# Fitting an antibody to acidic loops and hydrophobic helices

How can one binding surface satisfy both charged and oily neighbours? The site on this target, a bacterial GATA-type domain-containing protein, posed that problem. Its loops carried acidic side chains, which give up water reluctantly unless offered a polar partner, while its helices mixed hydrophobic groups with positive charges.

Target sequence: MGHNDHMEDDGFNDFLQEVLNGESLEKATEGITKLVIDKGVNSLSEKQRYVFKRDVLDVYTIDGCTRCESPVPWSEMYAATDNGGLCNYCWHMSEKIKHE

Starting antibody variable domains: VH: QVQLVQSGAEVKKPGASVKVSCKGSGYEFLLYRLHWVRQAPGQRLEWIGEIELLLLKTKYNQKFKGRVTLTVDISASTAYMELSSLRSEDTAVYYCARGGHSELIGFGIWGQGTLVTVSS VL: DVVMTQSPLSLPVTPGEPASISCRSSQSLLRSHGKNYLNWYLQKPGQSPQLLIYGASNRFSGVPDRFSGSGSGTDFTLKISRVEAEDVGVYYCMQSLEAPYTFGQGTKVEIK

Predicted complex (target, then binder):
């Protein structure tokens, strides 16, 4: 309870929903993403896993925060791909410094 | 809660094989690389190999050339390390460990370890 | 293979004292864009290893701030500002730049 590892794994389905809401995905990619939300990654065939990695994960995830290098939890991942690769903490500190 | 749970201790004769399991829970098992690391008594940690679970790609430490095989049972969220042609120097504790999204971040989650004893 | 060399191999300490552990690699762990592929682990007696530091200097989640990492390229240092009894165990550096990933020999930290 309250472990940092839980933060990284929590929110994966919410991340995928953010991708679906914010992006115009190819029909097959959209269907695969909805299937993952509904039934999990384990439900995908080999071909579907390839498409999911290429068209969703490789496109909308980053390895770590570009400023502090910390792992970016799933709950912050979609925003991070749009804000220059920053976790919420580093983004907040960046905005705070601009306005002080 | 995120955890990796390994199978129990094994005692083997030289020349036999051993298959150690590692079950992941509390996270999306296929999204991460799973690594295998061993430690002989009093020795340093030694990387055996990895399996990238989404596309089932493996890399092996060539020290174990041809003796190690990494596999997965997707439906059970369980990975396996099989080591064949066992020798007494293979006596060690074997760990599975989950890497992060990046090679930079290292192994943040470890299984409890499985002792494999190889004795004549 | 990248050879990782730690010193010292044994480090007896008095609680409250600082401790410093050196790790050297046989080749640079620095990639373009300034990232070093160097991790530090602690293995407490009877336990699995636990990650302390990644990217040479970043504390992993939940690691106390008395632990700090520094260095770049081939020379790296782990420091414990004030050693506590719970810090005893064997410390390992590991390079994650290229397979096979390799560990140092370990530094055994114990209370004297």

Every structure and binding effect described here was a computational prediction, not a measurement. Residues are numbered sequentially along each chain, without an antibody numbering scheme. Each step was built on and compared with the best variant so far, called the working design.

## Step 1

In our computational screen, swapping heavy-chain Glu28 to Asn, Leu55 to Pro and Leu104 to Arg was predicted to weaken binding greatly. Glu28 had rested on target Phe12, Leu55 on target Arg49, Tyr50 and Lys53, and Leu104 on target Glu69. The variant had no reliable bound structure, and blame could not be divided among the swaps. The starting sequence remained the working design.

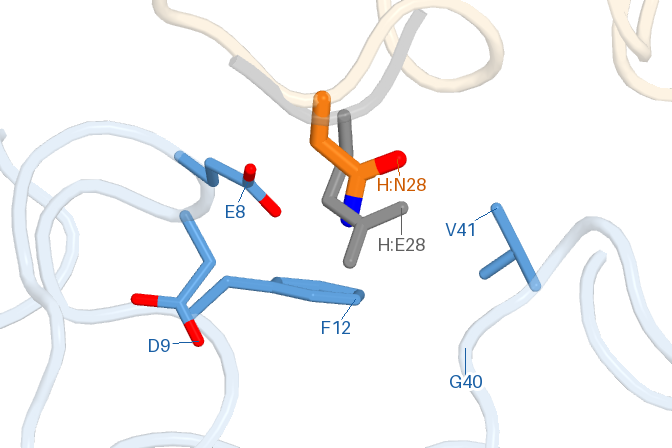
Heavy-chain Glu28 to Asn, with the old side chain gray, the new one orange, and target residues including Asp9 and Phe12 blue. In every panel, a dashed line is a polar contact in that particular model; only those that persist from model to model count as bonds in the text.

## Step 2

Against the working design, the variant with heavy-chain Glu28 to His, Tyr32 to Lys and Leu104 to Lys lost heavily on predicted affinity. It replaced the partners of target Phe12 and Glu69, along with a tyrosine that hydrogen-bonded to target Asp9. Lysines might seem natural beside acidic loops, yet this combination could not be placed with confidence and was dropped.

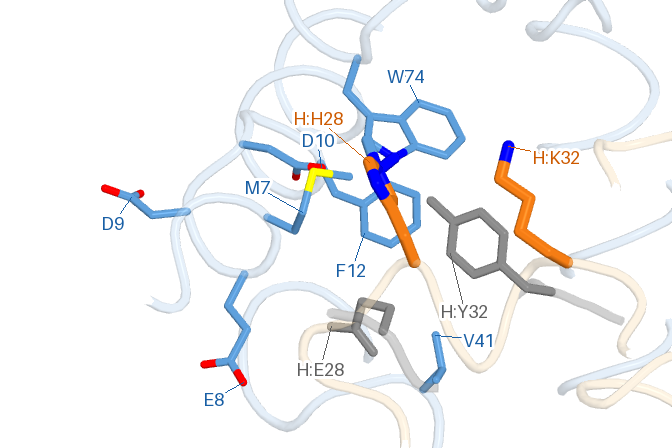
Heavy-chain Glu28 to His and Tyr32 to Lys, near target Glu8, Asp9 and Phe12.

## Step 3

Heavy-chain Tyr32 to Leu, on its own, was predicted to make the antibody a much poorer binder. Leucine has neither the reach nor the hydroxyl that let tyrosine bond to target Asp9. Losing that bond was a plausible cause, though no dependable structure showed the consequences. Tyrosine stayed.

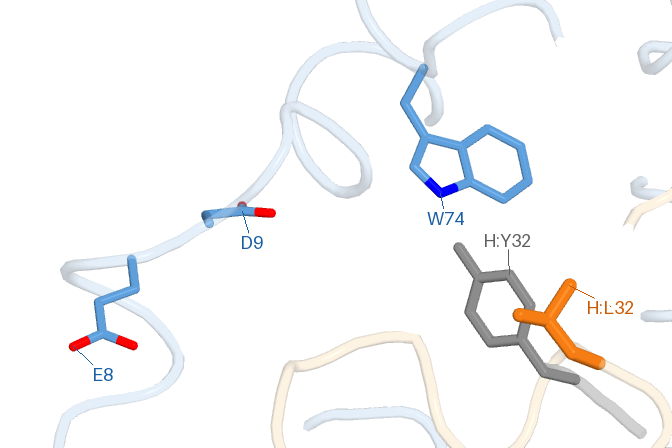
Heavy-chain Tyr32 to Leu, with target Glu8, Asp9 and Trp74.

## Step 4

Next came heavy-chain His101 to Arg, which helped predicted binding. Histidine, in the third heavy-chain binding loop (CDR-H3), had leaned on target Trp74. Arginine kept that contact and added hydrogen bonds to target Thr61 and the backbone of target Ile62. Its long stem and donor-rich tip probably let it serve an aromatic surface and polar groups at once. Arg101 entered the working design.

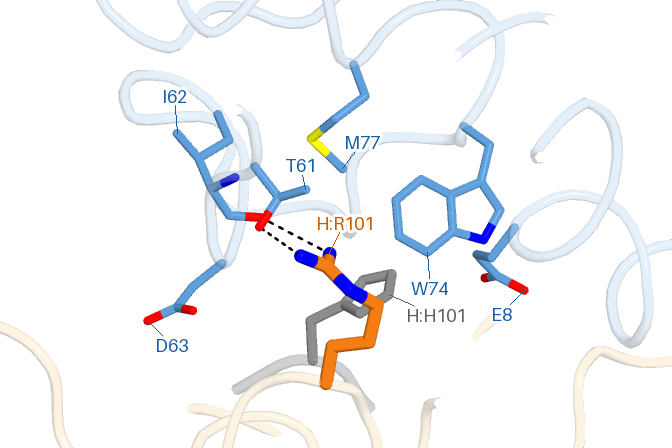
Heavy-chain His101 to Arg, with target Thr61, Ile62 and Trp74.

## Step 5

With heavy-chain Leu31 to Tyr, the antibody was expected to grip the target far less tightly. This CDR-H1 leucine had nestled against target Phe12 and Val41. Tyrosine may have been too bulky or too polar for that hydrophobic patch, but the variant gave no trustworthy complex to inspect. The swap was discarded.

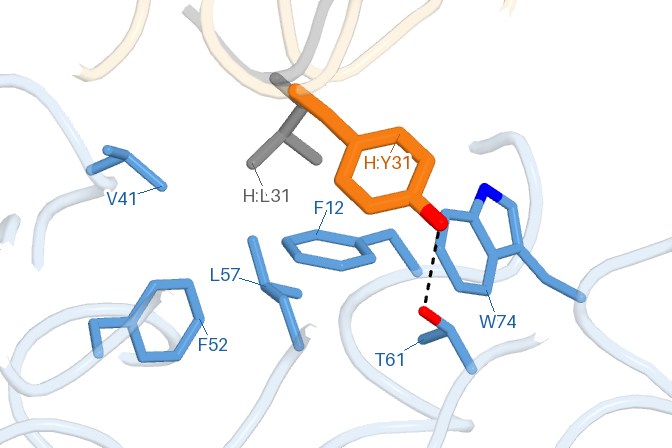
Heavy-chain Leu31 to Tyr, among target Phe12, Val41, Phe52 and Trp74.

## Step 6

In the screen, heavy-chain Ile105 to Val was predicted to strengthen binding. Both side chains sat against target Pro71, so the local contact did not explain the gain. Elsewhere, heavy-chain Val2 met target Asp9, and light-chain Tyr54 regained a hydrogen bond to target Ser70. Trimming one carbon from CDR-H3 may have let the surfaces settle together. Val105 was carried forward.

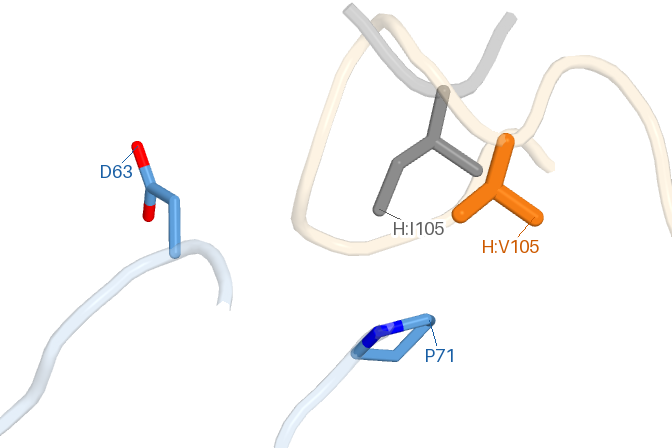
Heavy-chain Ile105 to Val, beside target Asp63 and Pro71.

## Step 7

Against the working design, light-chain Arg59 to Asn roughly tied on computed affinity. Neither residue made lasting contact with the target from this CDR-L2 position, which probably explained why removing a charge mattered little. Arginine was retained.

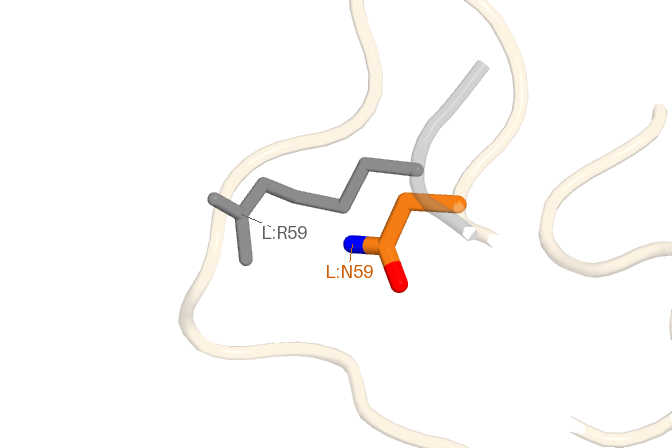
Light-chain Arg59 to Asn, with no target residue near enough to draw.

## Step 8

Together, heavy-chain Leu55 to Ile, heavy-chain Ser102 to Asp and light-chain Lys35 to Ser made the antibody a better predicted binder. In CDR-H2, Ile55 kept leucine's contacts with target Tyr50 and Lys53. In CDR-L1, Ser35 hydrogen-bonded to target Glu69, which lysine had only lain against. Asp102 stayed beside target Asp63, bringing two negative charges close, normally a liability.

Contacts also shifted farther away. Heavy-chain Gly26 formed a backbone-to-backbone hydrogen bond with target Glu8, and heavy-chain Glu28 left target Phe12 while gaining a backbone hydrogen bond to target Asp9. Heavy-chain Val2 moved from target Asp9 to Glu8, and heavy-chain Tyr27 eased off target Asp9. No single swap could claim the credit, and all three joined the working design.

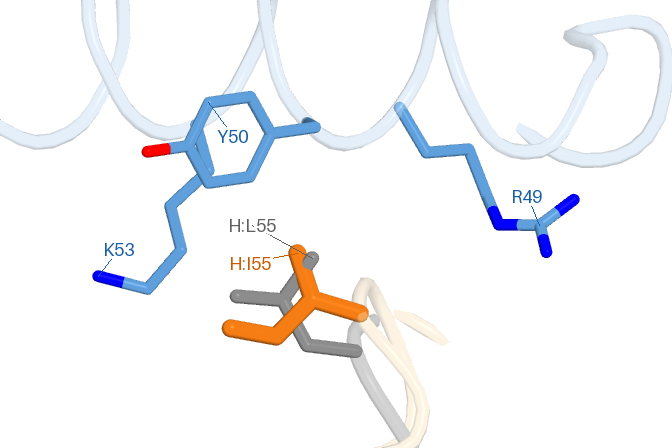
Heavy-chain Leu55 to Ile, with target Arg49, Tyr50 and Lys53.

## Step 9

The heavy-chain Ile55 to Val form was modelled to grip the target about as tightly as the working design. Valine no longer reached target Tyr50 but still touched target Lys53, suggesting that the tyrosine contact was dispensable. Isoleucine remained.

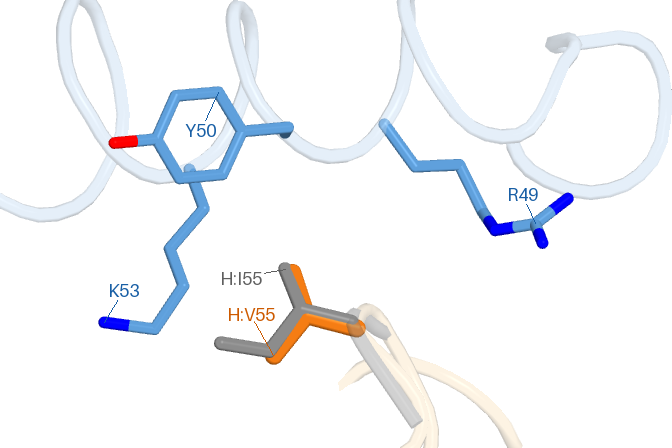
Heavy-chain Ile55 to Val, with target Arg49, Tyr50 and Lys53.

## Step 10

Heavy-chain Arg33 to Lys was predicted to leave binding essentially unchanged. The swap preserved the positive charge, and neither side chain engaged the target steadily, despite sitting in CDR-H1. It was not adopted.

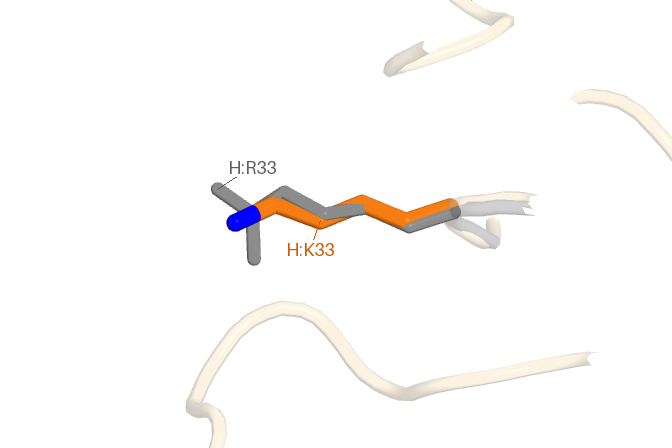
Heavy-chain Arg33 to Lys, with no target residue within drawing range.

## Step 11

The variant combining heavy-chain Leu30 to Gln, heavy-chain Leu31 to Trp and light-chain Asn36 to Lys lost badly on predicted affinity. Leu30 had covered target Val41 and Asn42, Leu31 had met target Phe12, and Asn36 had only grazed target Glu69. No convincing binding arrangement emerged, and the variant was set aside. The large ring at heavy-chain position 31 echoed step 5, although the other swaps could also have contributed.

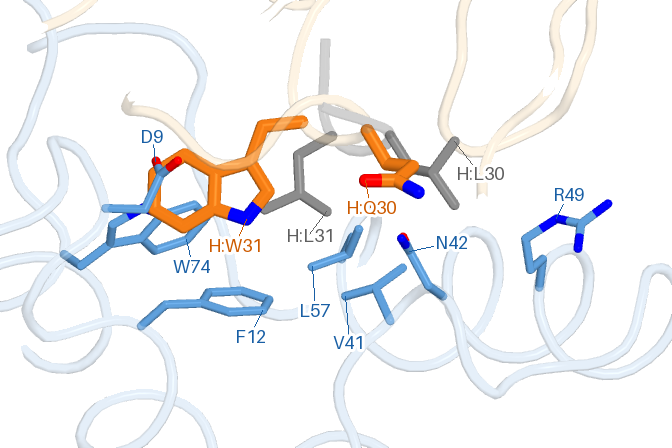
Heavy-chain Leu31 to Trp and Leu30 to Gln, overlaid on the earlier design's pose near target Phe12, Val41 and Asn42.

## Step 12

Relative to the working design, heavy-chain Val105 to Tyr gave a poorer predicted binder. Valine had sat on target Pro71, whereas tyrosine lay along target Asp63, Gly64 and Glu69 and hydrogen-bonded to the Glu69 backbone. Further contacts appeared elsewhere, but heavy-chain Gly26 and Glu28 lost their backbone bonds to target Glu8 and Asp9. Accommodating the ring may have shifted the antibody at a cost that its new contacts could not repay. Valine stayed.

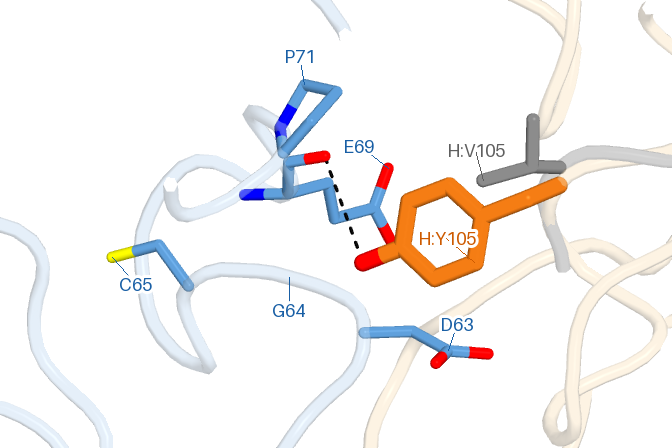
Heavy-chain Val105 to Tyr, with target Asp63, Gly64, Glu69 and Pro71.

## Step 13

Then came heavy-chain Tyr27 to Arg with light-chain Ser35 to Asn and Gly55 to Val, a set that badly hurt predicted binding. Arg27 settled against target Met7, which tyrosine had only brushed. Asn35 lost serine's hydrogen bond to target Glu69, while Val55, like glycine, scarcely reached that residue. The heavy-chain backbone bonds to target Glu8 and Asp9 also disappeared. Polar losses on both chains may have added up, but the swaps' effects could not be separated, and none was kept.

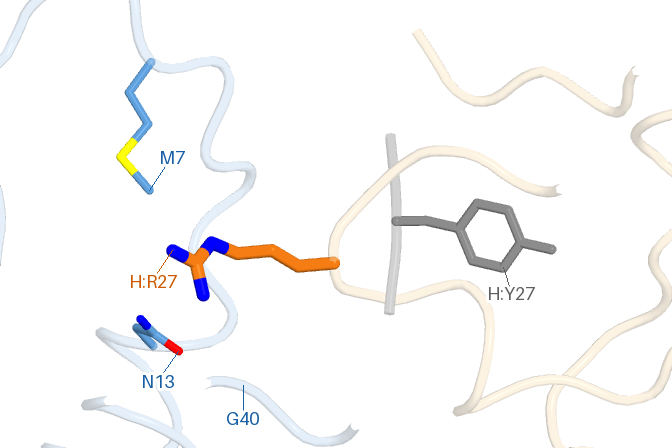
Heavy-chain Tyr27 to Arg near target Met7, Asn13 and Gly40, with the old binder overlaid on the new pose.

## Step 14

The heavy-chain Gly26 to Leu form was expected to hold the target much more loosely. Glycine's backbone bond with target Glu8 gave way to a glancing touch, and heavy-chain Glu28 and Tyr32 both lost hydrogen bonds to target Asp9. Glycine permits close approaches and backbone angles that leucine resists, so the swap probably disturbed how CDR-H1 met the target. Glycine was retained.

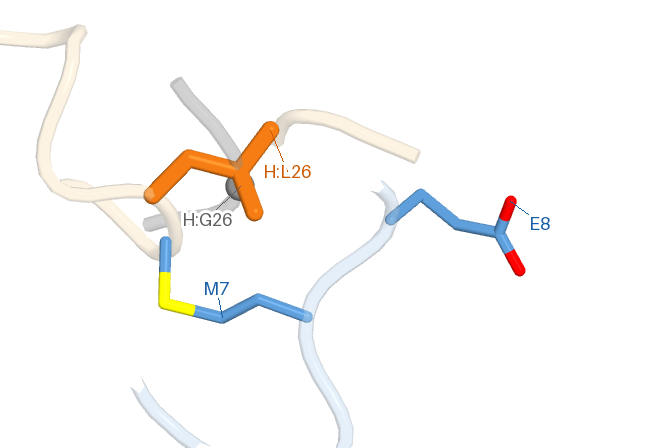
Heavy-chain Gly26 to Leu beside target Met7 and Glu8, with the old binder overlaid on the new pose.

## Step 15

In the screen, heavy-chain Tyr32 to Leu, Glu52 to Gln and Asp102 to Asn were together predicted to weaken binding sharply. Asn102 removed the like charge beside target Asp63, but Gln52 could not reproduce glutamate's salt bridge to target Lys53, nor Leu32 the hydrogen bond to target Asp9. The variant lacked a reliable pose and was dropped. Because Leu32 alone had been damaging in step 3, the result said little about its companions.

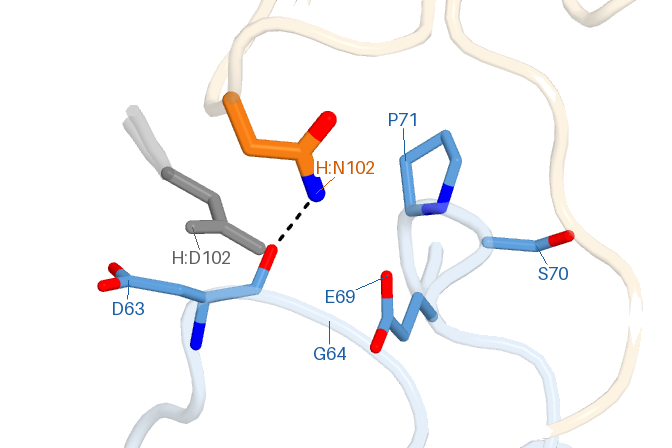
Heavy-chain Asp102 to Asn, with target Asp63, Gly64 and Pro71.

## Step 16

Against the working design, heavy-chain Arg98 to Tyr lost by a wide margin on computed affinity. Arginine, at the base of CDR-H3, had formed a salt bridge with target Glu8. Tyrosine instead met target Met7, and the antibody sat differently on the target. The charge pair had probably helped fix its orientation, and arginine stayed.

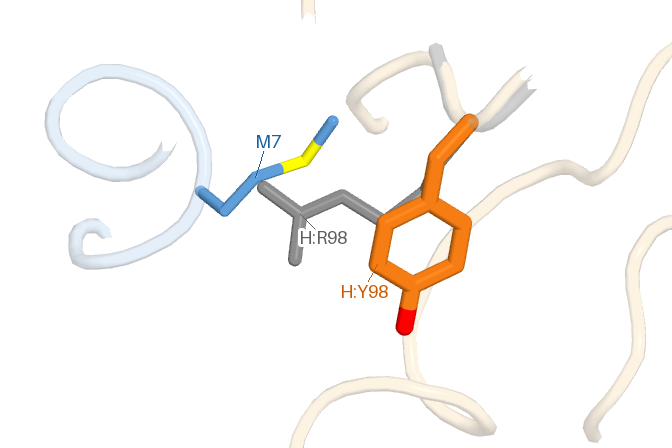
Heavy-chain Arg98 to Tyr near target Met7, with the old binder overlaid on the new pose.

## Step 17

Heavy-chain Asp102 to Tyr was predicted to give a roughly equivalent binder. Tyrosine kept contact with target Asp63 without the like charge and spread onto target Gly64 and Pro71. Meanwhile, heavy-chain Gly26 lost its bond to target Glu8, and heavy-chain Tyr32 lost its packing against target Asp9. Gains and losses may have cancelled, and the working design did not change.

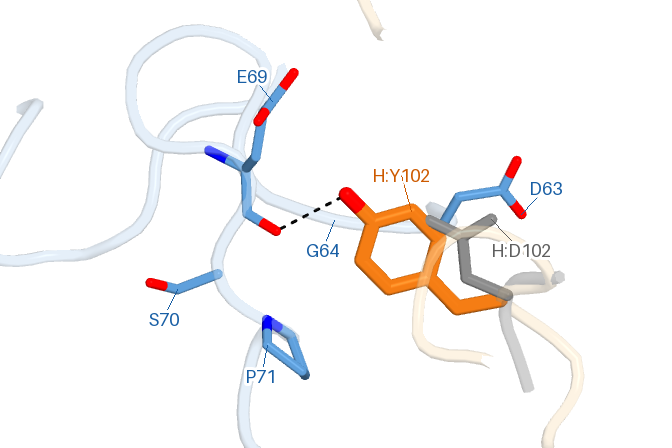
Heavy-chain Asp102 to Tyr, with target Asp63, Gly64 and Pro71.

## What the target wanted

The best design overall came from step 8 and was predicted to bind far better than the start, with a confidently modelled interface. It carried heavy-chain Leu55 to Ile, His101 to Arg, Ser102 to Asp and Ile105 to Val, plus light-chain Lys35 to Ser.

Final sequence: VH: QVQLVQSGAEVKKPGASVKVSCKGSGYEFLLYRLHWVRQAPGQRLEWIGEIELLILKTKYNQKFKGRVTLTVDISASTAYMELSSLRSEDTAVYYCARGGRDELVGFGIWGQGTLVTVSS VL: DVVMTQSPLSLPVTPGEPASISCRSSQSLLRSHGSNYLNWYLQKPGQSPQLLIYGASNRFSGVPDRFSGSGSGTDFTLKISRVEAEDVGVYYCMQSLEAPYTFGQGTKVEIK

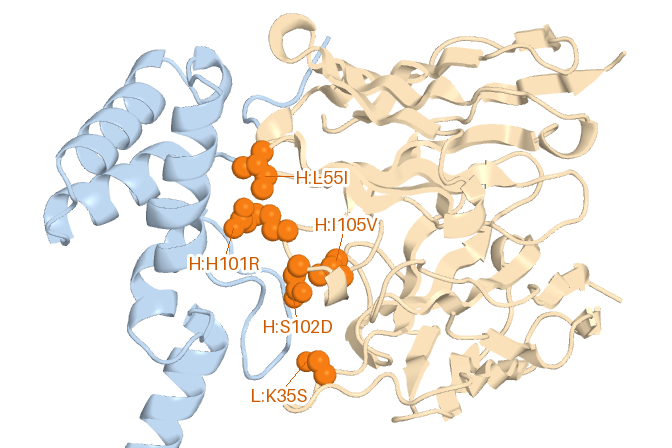
The whole final complex, with the target pale blue, the binder pale orange, and side chains that differ from the start as orange spheres.

At the acidic loops, the predictions favored well-placed polar partners: positively charged heavy-chain Arg98 for target Glu8, hydrogen-bonding heavy-chain Tyr32 for target Asp9, and glycine nearby at heavy-chain position 26. Light-chain Ser35 supplied a hydrogen bond to target Glu69, though it was never tested alone. Heavy-chain position 101 favored a long hydrogen-bond donor able to span target Trp74 and Thr61.

At the hydrophobic contacts, they favored modest aliphatic side chains on the heavy chain: Leu31 against target Phe12, Val105 against target Pro71, and isoleucine or valine at position 55 alongside target Lys53. Heavy-chain positions 33 and 102 and light-chain position 59 tolerated the single swaps tried.

The predictions argued against large rings at heavy-chain positions 31 and 105, bulk at heavy-chain position 26, and removing the side chains that bonded to target Glu8 and Asp9.